Nanobody side chains against a Pseudomonas carrier domain

A glutamate stands out among the methionines, isoleucines and valines on one helical face of our target, a carrier domain-containing protein from Pseudomonas. We examine this face through a ranked series of nanobody variants. All structures and binding outcomes here are computed predictions, and none comes from an experiment.

Target sequence: MVDVVVMKQMIKLEIETVIVAILADKLVVDVDAVTSSARLVEDLGADSLNFLDIALEINCVLGIELPPEGLASIRNVEDLYRVVHQAIAQASV

Starting nanobody: QLQLVESGGGLVQAGGSMRLSCAASRNIVVYGVGWHRQAPGKQRELVAKIFLLETDYADSVKGRFTISRDNTKNTVYLQMNSLKVEDTAVYYCAAFTELSDELYWGQGTQVTVSS

Structure prediction before any mutation:
């Protein structure tokens, strides 16, 4: 049995679950509204202060530092996942 | 580059308790960490794992073992209570990330439970 594949999938899902919880809390939306295609501004109502608050909370919870250049490219939840996973990969080296 | 060192094993009577430590050479917040064990002649099995605040346990140890983590010390613990002879094994800690192709293993610590 390849335990590594199962463990990697578990870690990815838990990271994304944490991100969804932070978004739901900071943007005051139901977790069900936070789909991967949901746009942070247009669909979830985020403004620039929300975005900074979200990024800081992610940094704190995961013990990482999201790169400023990656943050500028975020439009939807899937973009945020990608930026966070990239930051985690750099932190784990 | 990540190095893991287990400690805390030894001889203990059935019904006793023991705490294992897994010290990491660097910060491990983004790592999942698990304790595995291998009894003589058996395959290595996962006993418990922790990532962030999520924990999971093998059925054989639920209610008796507790995994925990102290990120200020880069250390993961396995508290083993109500030990049984069948818990006798070499215990290994292992770490992984979402990008790991293989687990990072420690060298192991022997736990021997006598009746």
């Amino acid at each position: 049995m390849v335990d590594v594949v199962v463990m990697k999938q578990m870690i990815k899902l838990e990271i994304e679950t944490v991100i969804v919880a932070i978004l739901a809390d900071k943007l005051v939306v139901d977790v069900d509204a936070v789909t991967s295609s949901a746009r942070l501004v247009e669909d979830l109502g985020a403004d620039s202060l929300n975005f900074l608050d979200i990024a800081l909370e992610i940094n704190c919870v995961l013990g990482i530092e999201l790169p400023p250049e990656g943050l500028a490219s975020i439009r939807n939840v899937e973009d945020l996942y990608r930026v966070v996973h990239q930051a985690i990969a750099q932190a784990s080296v | 580059q990540l190095q893991l060192v287990e400690s805390g094993g030894g001889l203990v009577q059935a019904g006793g308790s023991m705490r294992l430590s897994c010290a990491a050479s660097r910060n491990i917040v983004v790592y999942g960490v698990g304790w595995h064990r291998q009894a003589p002649g058996k395959q290595r099995e996962l006993v418990a794992k922790i990532f962030l605040l999520e924990t999971d346990y093998a059925d054989s140890v639920k209610g008796r073992f507790t995994i925990s983590r102290d990120n200020t010390k880069n250390t993961v613990y396995l508290q083993m209570n109500s030990l049984k002879v069948e818990d006798t094994a070499v215990y290994y800690c292992a770490a992984f990330t979402e990008l790991s192709d293989e687990l990072y293993w420690g060298q192991g610590t022997q736990v021997t439970v006598s009746s």

Residues are numbered sequentially along each chain, without an antibody numbering scheme. At the start, the binder's CDR1 loop touches target Leu62, Ile88 and Ala91. CDR2 lies against the helix bearing the glutamate, Glu14, while CDR3 reaches from target Met7 and Lys8 across to His85 and Ala89. Each variant carries one mutation and is compared with the parent, meaning the best design so far. Mutations always refer to the binder.

We begin in CDR1 with p.Arg26Tyr, which is predicted to bind more weakly than the parent. The arginine donates a hydrogen bond to the backbone of target Ala91, whereas the tyrosine cannot be placed with confidence. A long, flexible donor may reach that backbone more easily than a rigid ring does. Arg26 stays.

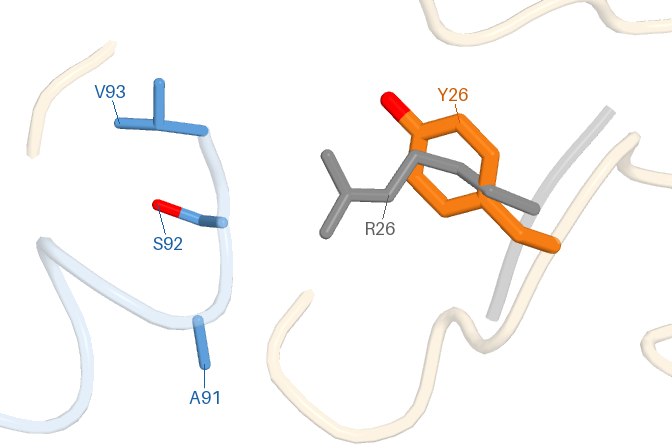
The site of p.Arg26Tyr, with the old side chain in gray, the new one in orange, and target Ala91, Ser92 and Val93 in blue. These views use one predicted model apiece and draw its polar contacts as dashes; some don't hold up in repeat predictions, and the text doesn't count them.

In CDR2, p.Leu52Met underperforms in silico. Leucine rests against target Leu62, but the model offers no reliable arrangement for methionine. Both side chains are hydrophobic, so the difference may lie in exchanging a compact, branched shape for a more flexible chain. The parent is unchanged.

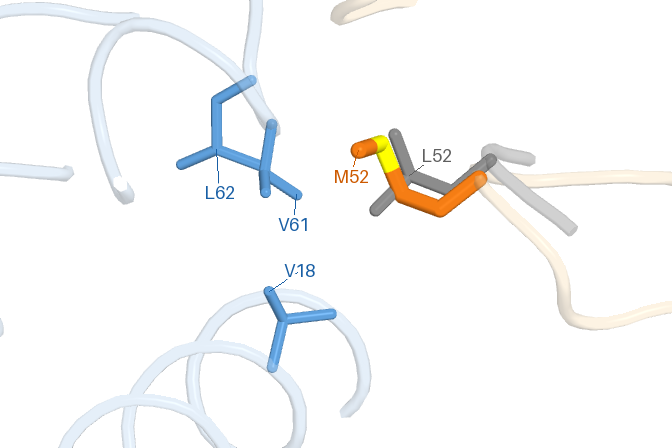
The mutation p.Leu52Met beside target Val18, Val61 and Leu62.

With p.Glu54Thr, also in CDR2, the modelled interaction gets much stronger. The binder's glutamate lies against target Glu14, putting two negative charges close together. Threonine is neutral and forms a hydrogen bond to Glu14 instead. Its neighbours adjust: the backbone of binder Leu52 also bonds to Glu14, and binder Phe51 gains target Met7 and Met10 while leaving Ile15. Binder Lys49 and Glu98 lose contact with target Met10 and Ile11, respectively. Replacing repulsion with hydrogen bonding probably explains the large gain, and this variant becomes the parent.

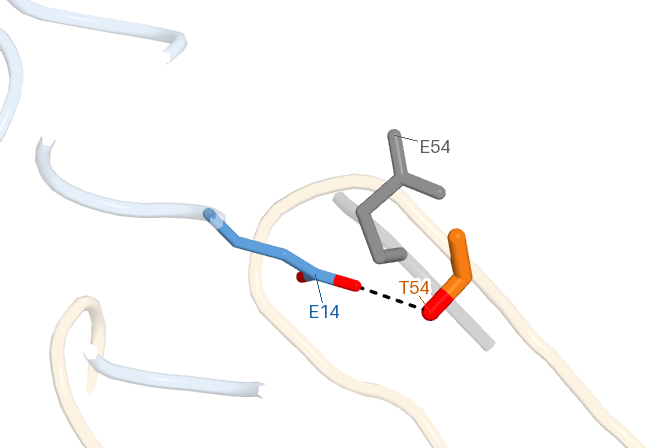
The mutation p.Glu54Thr beside target Glu14.

The CDR3 mutation p.Phe96Ala comes out behind in the prediction. The phenyl ring covers target Met7, Lys8 and Ile11, of which alanine reaches only Met7. Binder Phe51 also shifts from target Met7 to Ile15, and binder Glu98 loses target Lys12. A methyl group seems too small to cover this stretch of helix, and Phe96 is retained.

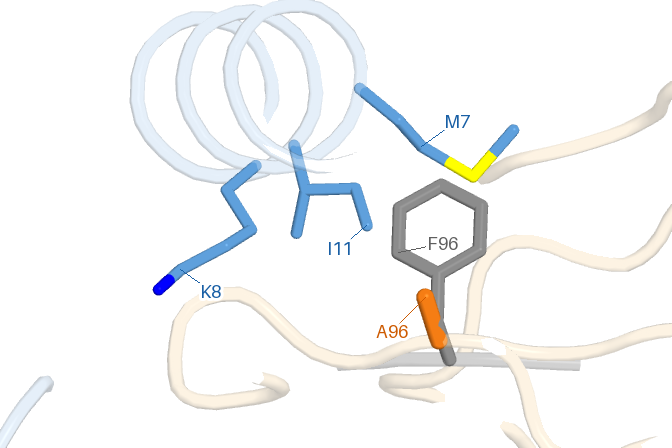
The site of p.Phe96Ala, with target Met7, Lys8 and Ile11.

Back in CDR2, p.Leu53Asn is predicted to bind worse. Leucine lies across target Glu14, Thr17 and Val18. Asparagine keeps the backbone hydrogen bond to Glu14 but none of that packing. Among other shifts, binder Leu52 loses its bond to Glu14, while binder Tyr31 gains one to the backbone of target Ser92. The lost nonpolar contact is a likely cost, and the mutation is dropped.

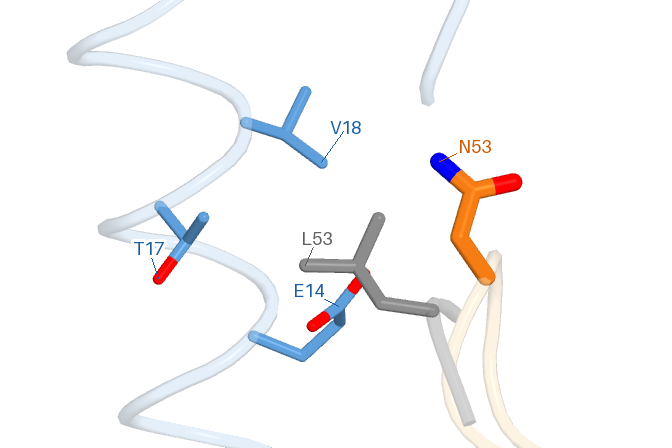
The mutation p.Leu53Asn near target Glu14, Thr17 and Val18.

The variant p.Phe96Lys falls far behind the parent in the prediction. Where phenylalanine sits against target Met7, Lys8 and Ile11, no dependable pose emerges with lysine. A positive charge would plausibly be unwelcome among hydrophobic side chains and next to the target's own Lys8, though this is an inference from chemistry. The parent keeps its ring.

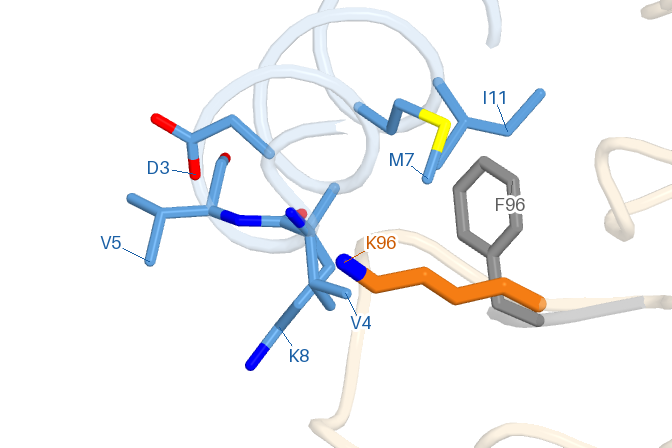
The p.Phe96Lys variant laid onto the parent's pose, with target residues including Met7, Lys8 and Ile11.

With p.Leu53Lys, the modelled interaction gets weaker. Lysine might be expected to pair with target Glu14, yet it makes no lasting contact with the target, and leucine's packing against Glu14, Thr17 and Val18 disappears. The surrounding contacts shift just as they do with asparagine. Both results suggest that this position needs nonpolar surface, so a nearby opposite charge is no guarantee of a salt bridge. Leu53 remains.

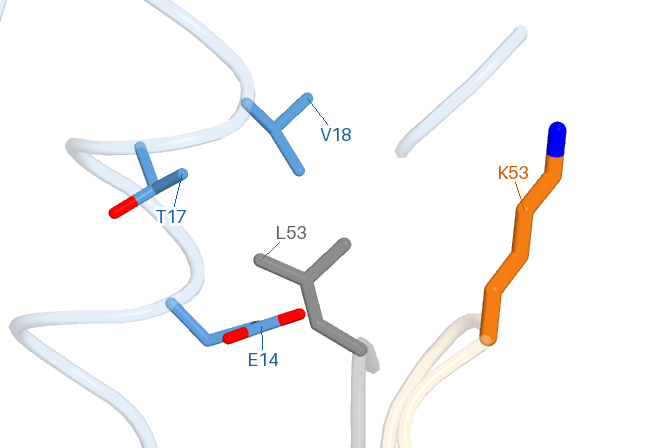
The site of p.Leu53Lys, with target Glu14, Thr17 and Val18.

In CDR1, p.Gly34Met outperforms the parent in silico. Glycine has no side chain and no persistent contact with the target, while methionine reaches target Met7. The gain probably comes from burying more hydrophobic surface without disturbing the other contacts. Met34 joins Thr54 in the new parent.

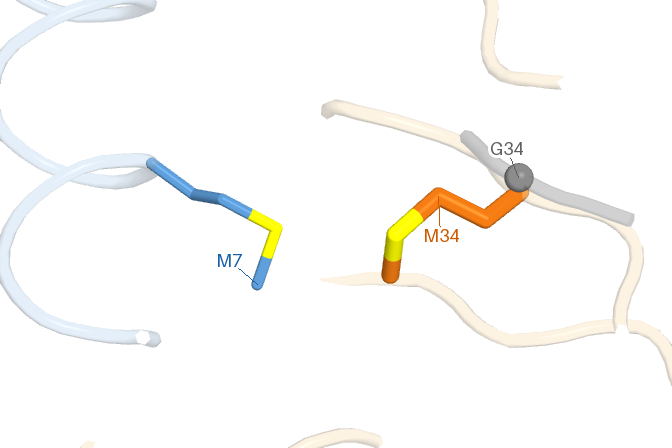
The mutation p.Gly34Met beside target Met7.

Predicted binding is about the same after p.Leu52Ile. Both isomers make the backbone hydrogen bond to target Glu14 and lie against Glu14 and Ile15, although isoleucine gives up Val18. Taken with the methionine result, this suggests that either branched hydrophobic side chain fits here. Leucine is kept.

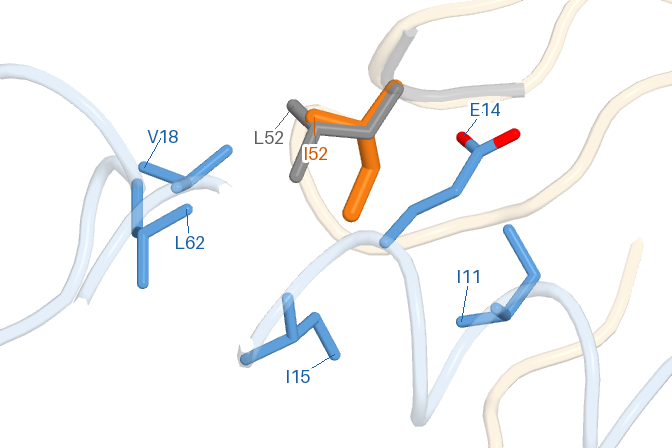
The site of p.Leu52Ile among target Ile11, Glu14, Ile15, Val18 and Leu62.

In CDR3, p.Glu98Leu is predicted to bind more weakly. Glutamate touches target Lys12, His85 and Ile88 and forms a hydrogen bond with His85. Leucine keeps the packing, adds target Ile11 and Ile15, and makes a backbone hydrogen bond to Lys8, but loses the bond to His85. That polar interaction may be worth more than all the additions, a reminder that more contacts need not mean a better design. Glu98 stays.

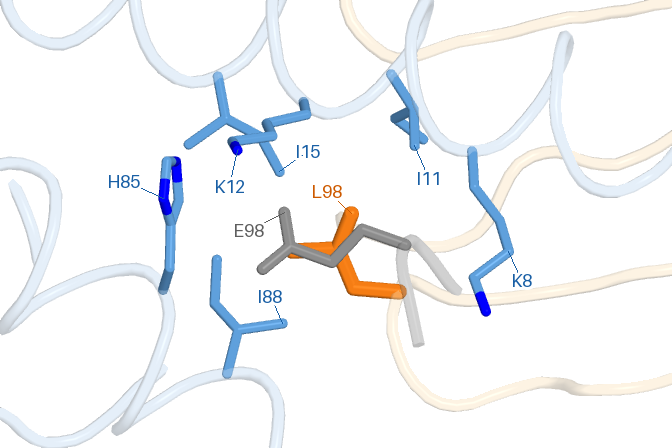
The mutation p.Glu98Leu among target Lys8, Ile11, Lys12, Ile15, His85 and Ile88.

One residue along, p.Leu99Asn is predicted to bind more tightly. Leucine simply rests on target Ala89. Asparagine preserves this contact and adds a hydrogen bond to the Ala89 backbone. Carbonyl groups near the end of a helix often lack partners within it, which may be why an amide suits this spot. The mutation is carried forward.

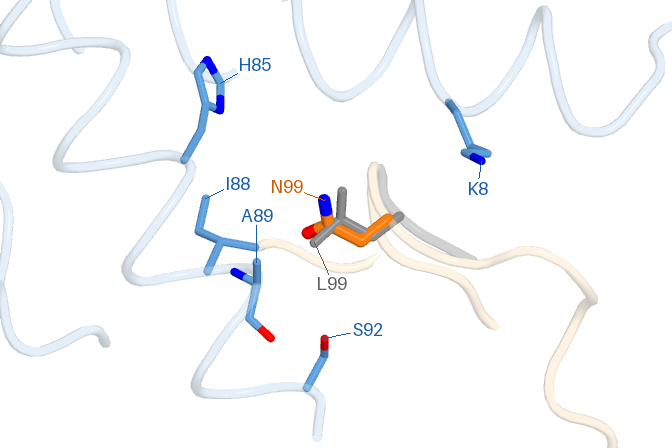
The site of p.Leu99Asn, with target Lys8, His85, Ile88, Ala89 and Ser92.

In the same loop, p.Thr97Asp underperforms in silico. Threonine only grazes target Lys8 and Ser92. Aspartate forms a hydrogen bond to Ser92, while binder Asn99 loses its bond to target Ala89. That exchange does not clearly explain the result, though partly shielding a carboxylate from water could add a cost. The parent retains Thr97.

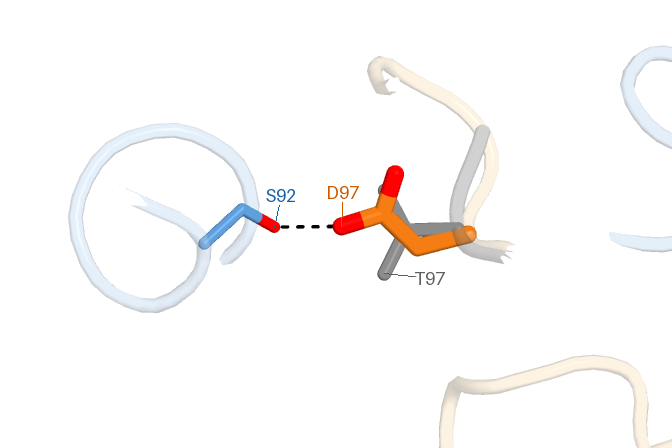
The mutation p.Thr97Asp beside target Ser92.

The CDR2 variant p.Phe51Leu comes out roughly level in the prediction. Phenylalanine contacts target Met7, Met10, Ile11 and Glu14, whereas leucine keeps only Met10 and Glu14. The hydrogen bond from binder Asn99 disappears as well. The contacts do not explain why these losses cost so little, but an aromatic ring appears to be optional here. The parent is unchanged.

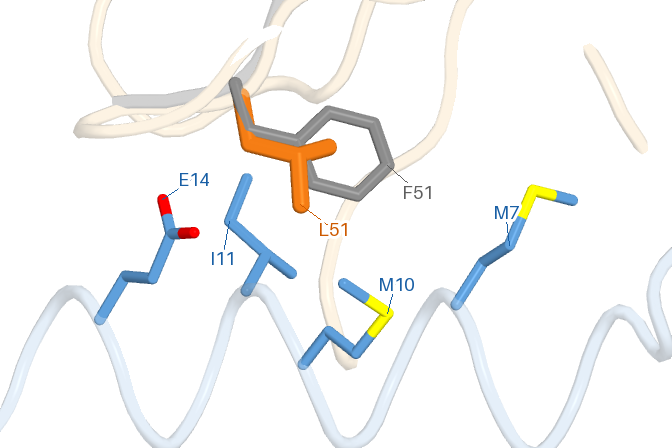
The site of p.Phe51Leu, with target Met7, Met10, Ile11 and Glu14.

With p.Val30Leu in CDR1, the modelled interaction gets weaker. Both side chains touch target Ile15, Leu62 and Ile88. The differences appear in CDR3, where Glu98 loses target Lys12 and Asn99 loses its bond to target Ala89. The longer leucine may fit this hydrophobic cluster less neatly and nudge the neighbouring loop. Valine is kept.

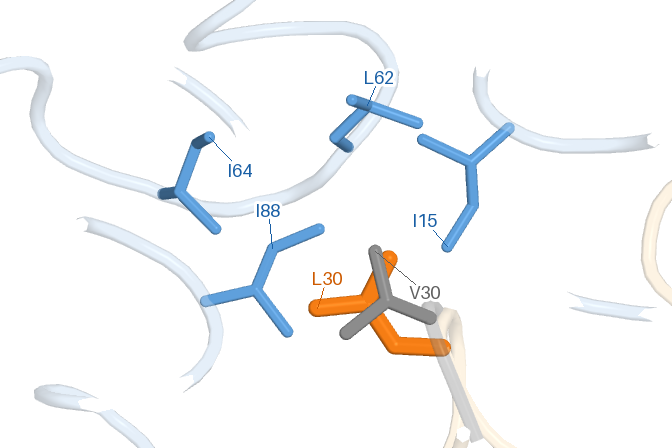
The mutation p.Val30Leu among target Ile15, Leu62, Ile64 and Ile88.

The variant p.Leu53Ile is predicted to bind about as well as the parent. Isoleucine reproduces leucine's backbone hydrogen bond to target Glu14 and its packing against Glu14, Thr17 and Val18. Binder Thr54 gains a backbone bond to Glu14, while binder Asn99 loses its bond to target Ala89. Set beside asparagine and lysine, this supports a need for hydrophobic bulk at position 53. Leu53 stays.

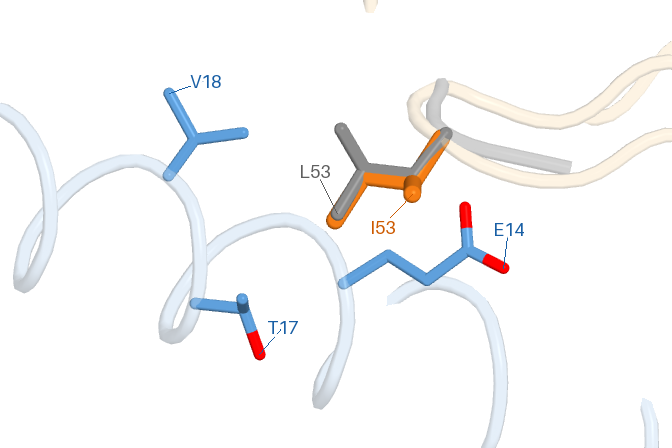
The mutation p.Leu53Ile near target Glu14, Thr17 and Val18.

Returning to CDR1, p.Val30Asn comes out behind in the prediction. Asparagine bonds to the backbone of target Leu62 and still touches Ile88, but gives up valine's packing against Ile15 and Leu62. Binder Glu98 and Asn99 lose the same contacts as with p.Val30Leu. The new hydrogen bond apparently fails to compensate for a poorer fit among nonpolar residues, and the variant is set aside.

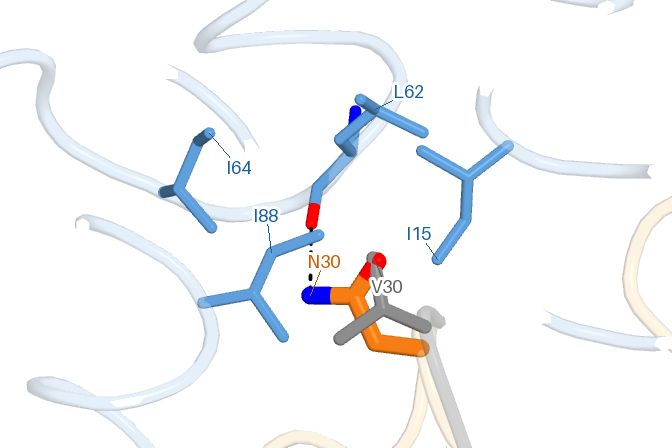
The site of p.Val30Asn, with target Ile15, Leu62, Ile64 and Ile88.

At the same position, p.Val30Thr leaves predicted binding essentially unchanged. Threonine has nearly the shape of valine and keeps the contacts with target Ile15, Leu62 and Ile88, although binder Asn99 again loses its hydrogen bond. Since leucine and asparagine both fare worse, a small side chain branched at the beta carbon seems to matter more than strict hydrophobicity. The parent keeps Val30.

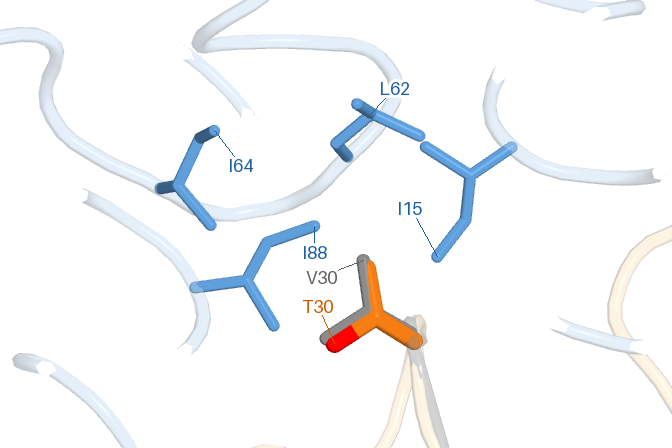
The mutation p.Val30Thr among target Ile15, Leu62, Ile64 and Ile88.

The best design overall combines p.Gly34Met, p.Glu54Thr and p.Leu99Asn. It is predicted to bind far better than the starting nanobody, and its interface is modelled with confidence.

Final sequence: QLQLVESGGGLVQAGGSMRLSCAASRNIVVYGVMWHRQAPGKQRELVAKIFLLTTDYADSVKGRFTISRDNTKNTVYLQMNSLKVEDTAVYYCAAFTENSDELYWGQGTQVTVSS

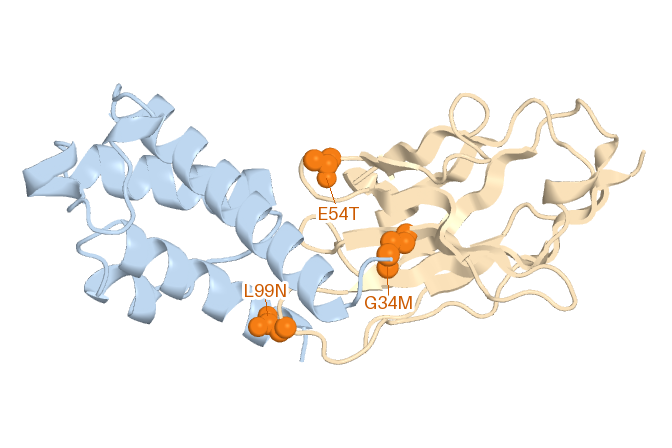
The whole final complex, with the target in pale blue, the binder in pale orange, and the side chains that differ from the start as orange spheres.

For this target, the predictions favor a binder that surrounds Glu14 with neutral hydrogen bond donors and covers the nonpolar surface on either side. In CDR2, Thr54 and the backbone at positions 52 and 53 supply the donors, while leucine or isoleucine at 52 and 53 supplies the packing. Binder position 51 accepts phenylalanine or leucine. Around target Met7, the models favor methionine at binder position 34 and a large hydrophobic side chain, phenylalanine, at 96. The cluster of target Ile15, Leu62 and Ile88 is best met by valine or threonine at binder position 30.

Along the target's last helix, the predictions favor polar partners: binder Glu98 for His85, binder Arg26 for the Ala91 backbone, and binder Asn99 for Ala89. The hydrogen bond from Asn99 vanishes in several variants that rank level with the parent, so it may not be the whole reason that residue helps. The choices to avoid are a negative charge at binder position 54 or 97, lysine or a very small side chain at 96, polar replacements at 53, and longer side chains at 30. Trading the polar contacts at 26 or 98 for more nonpolar surface is also predicted to weaken binding.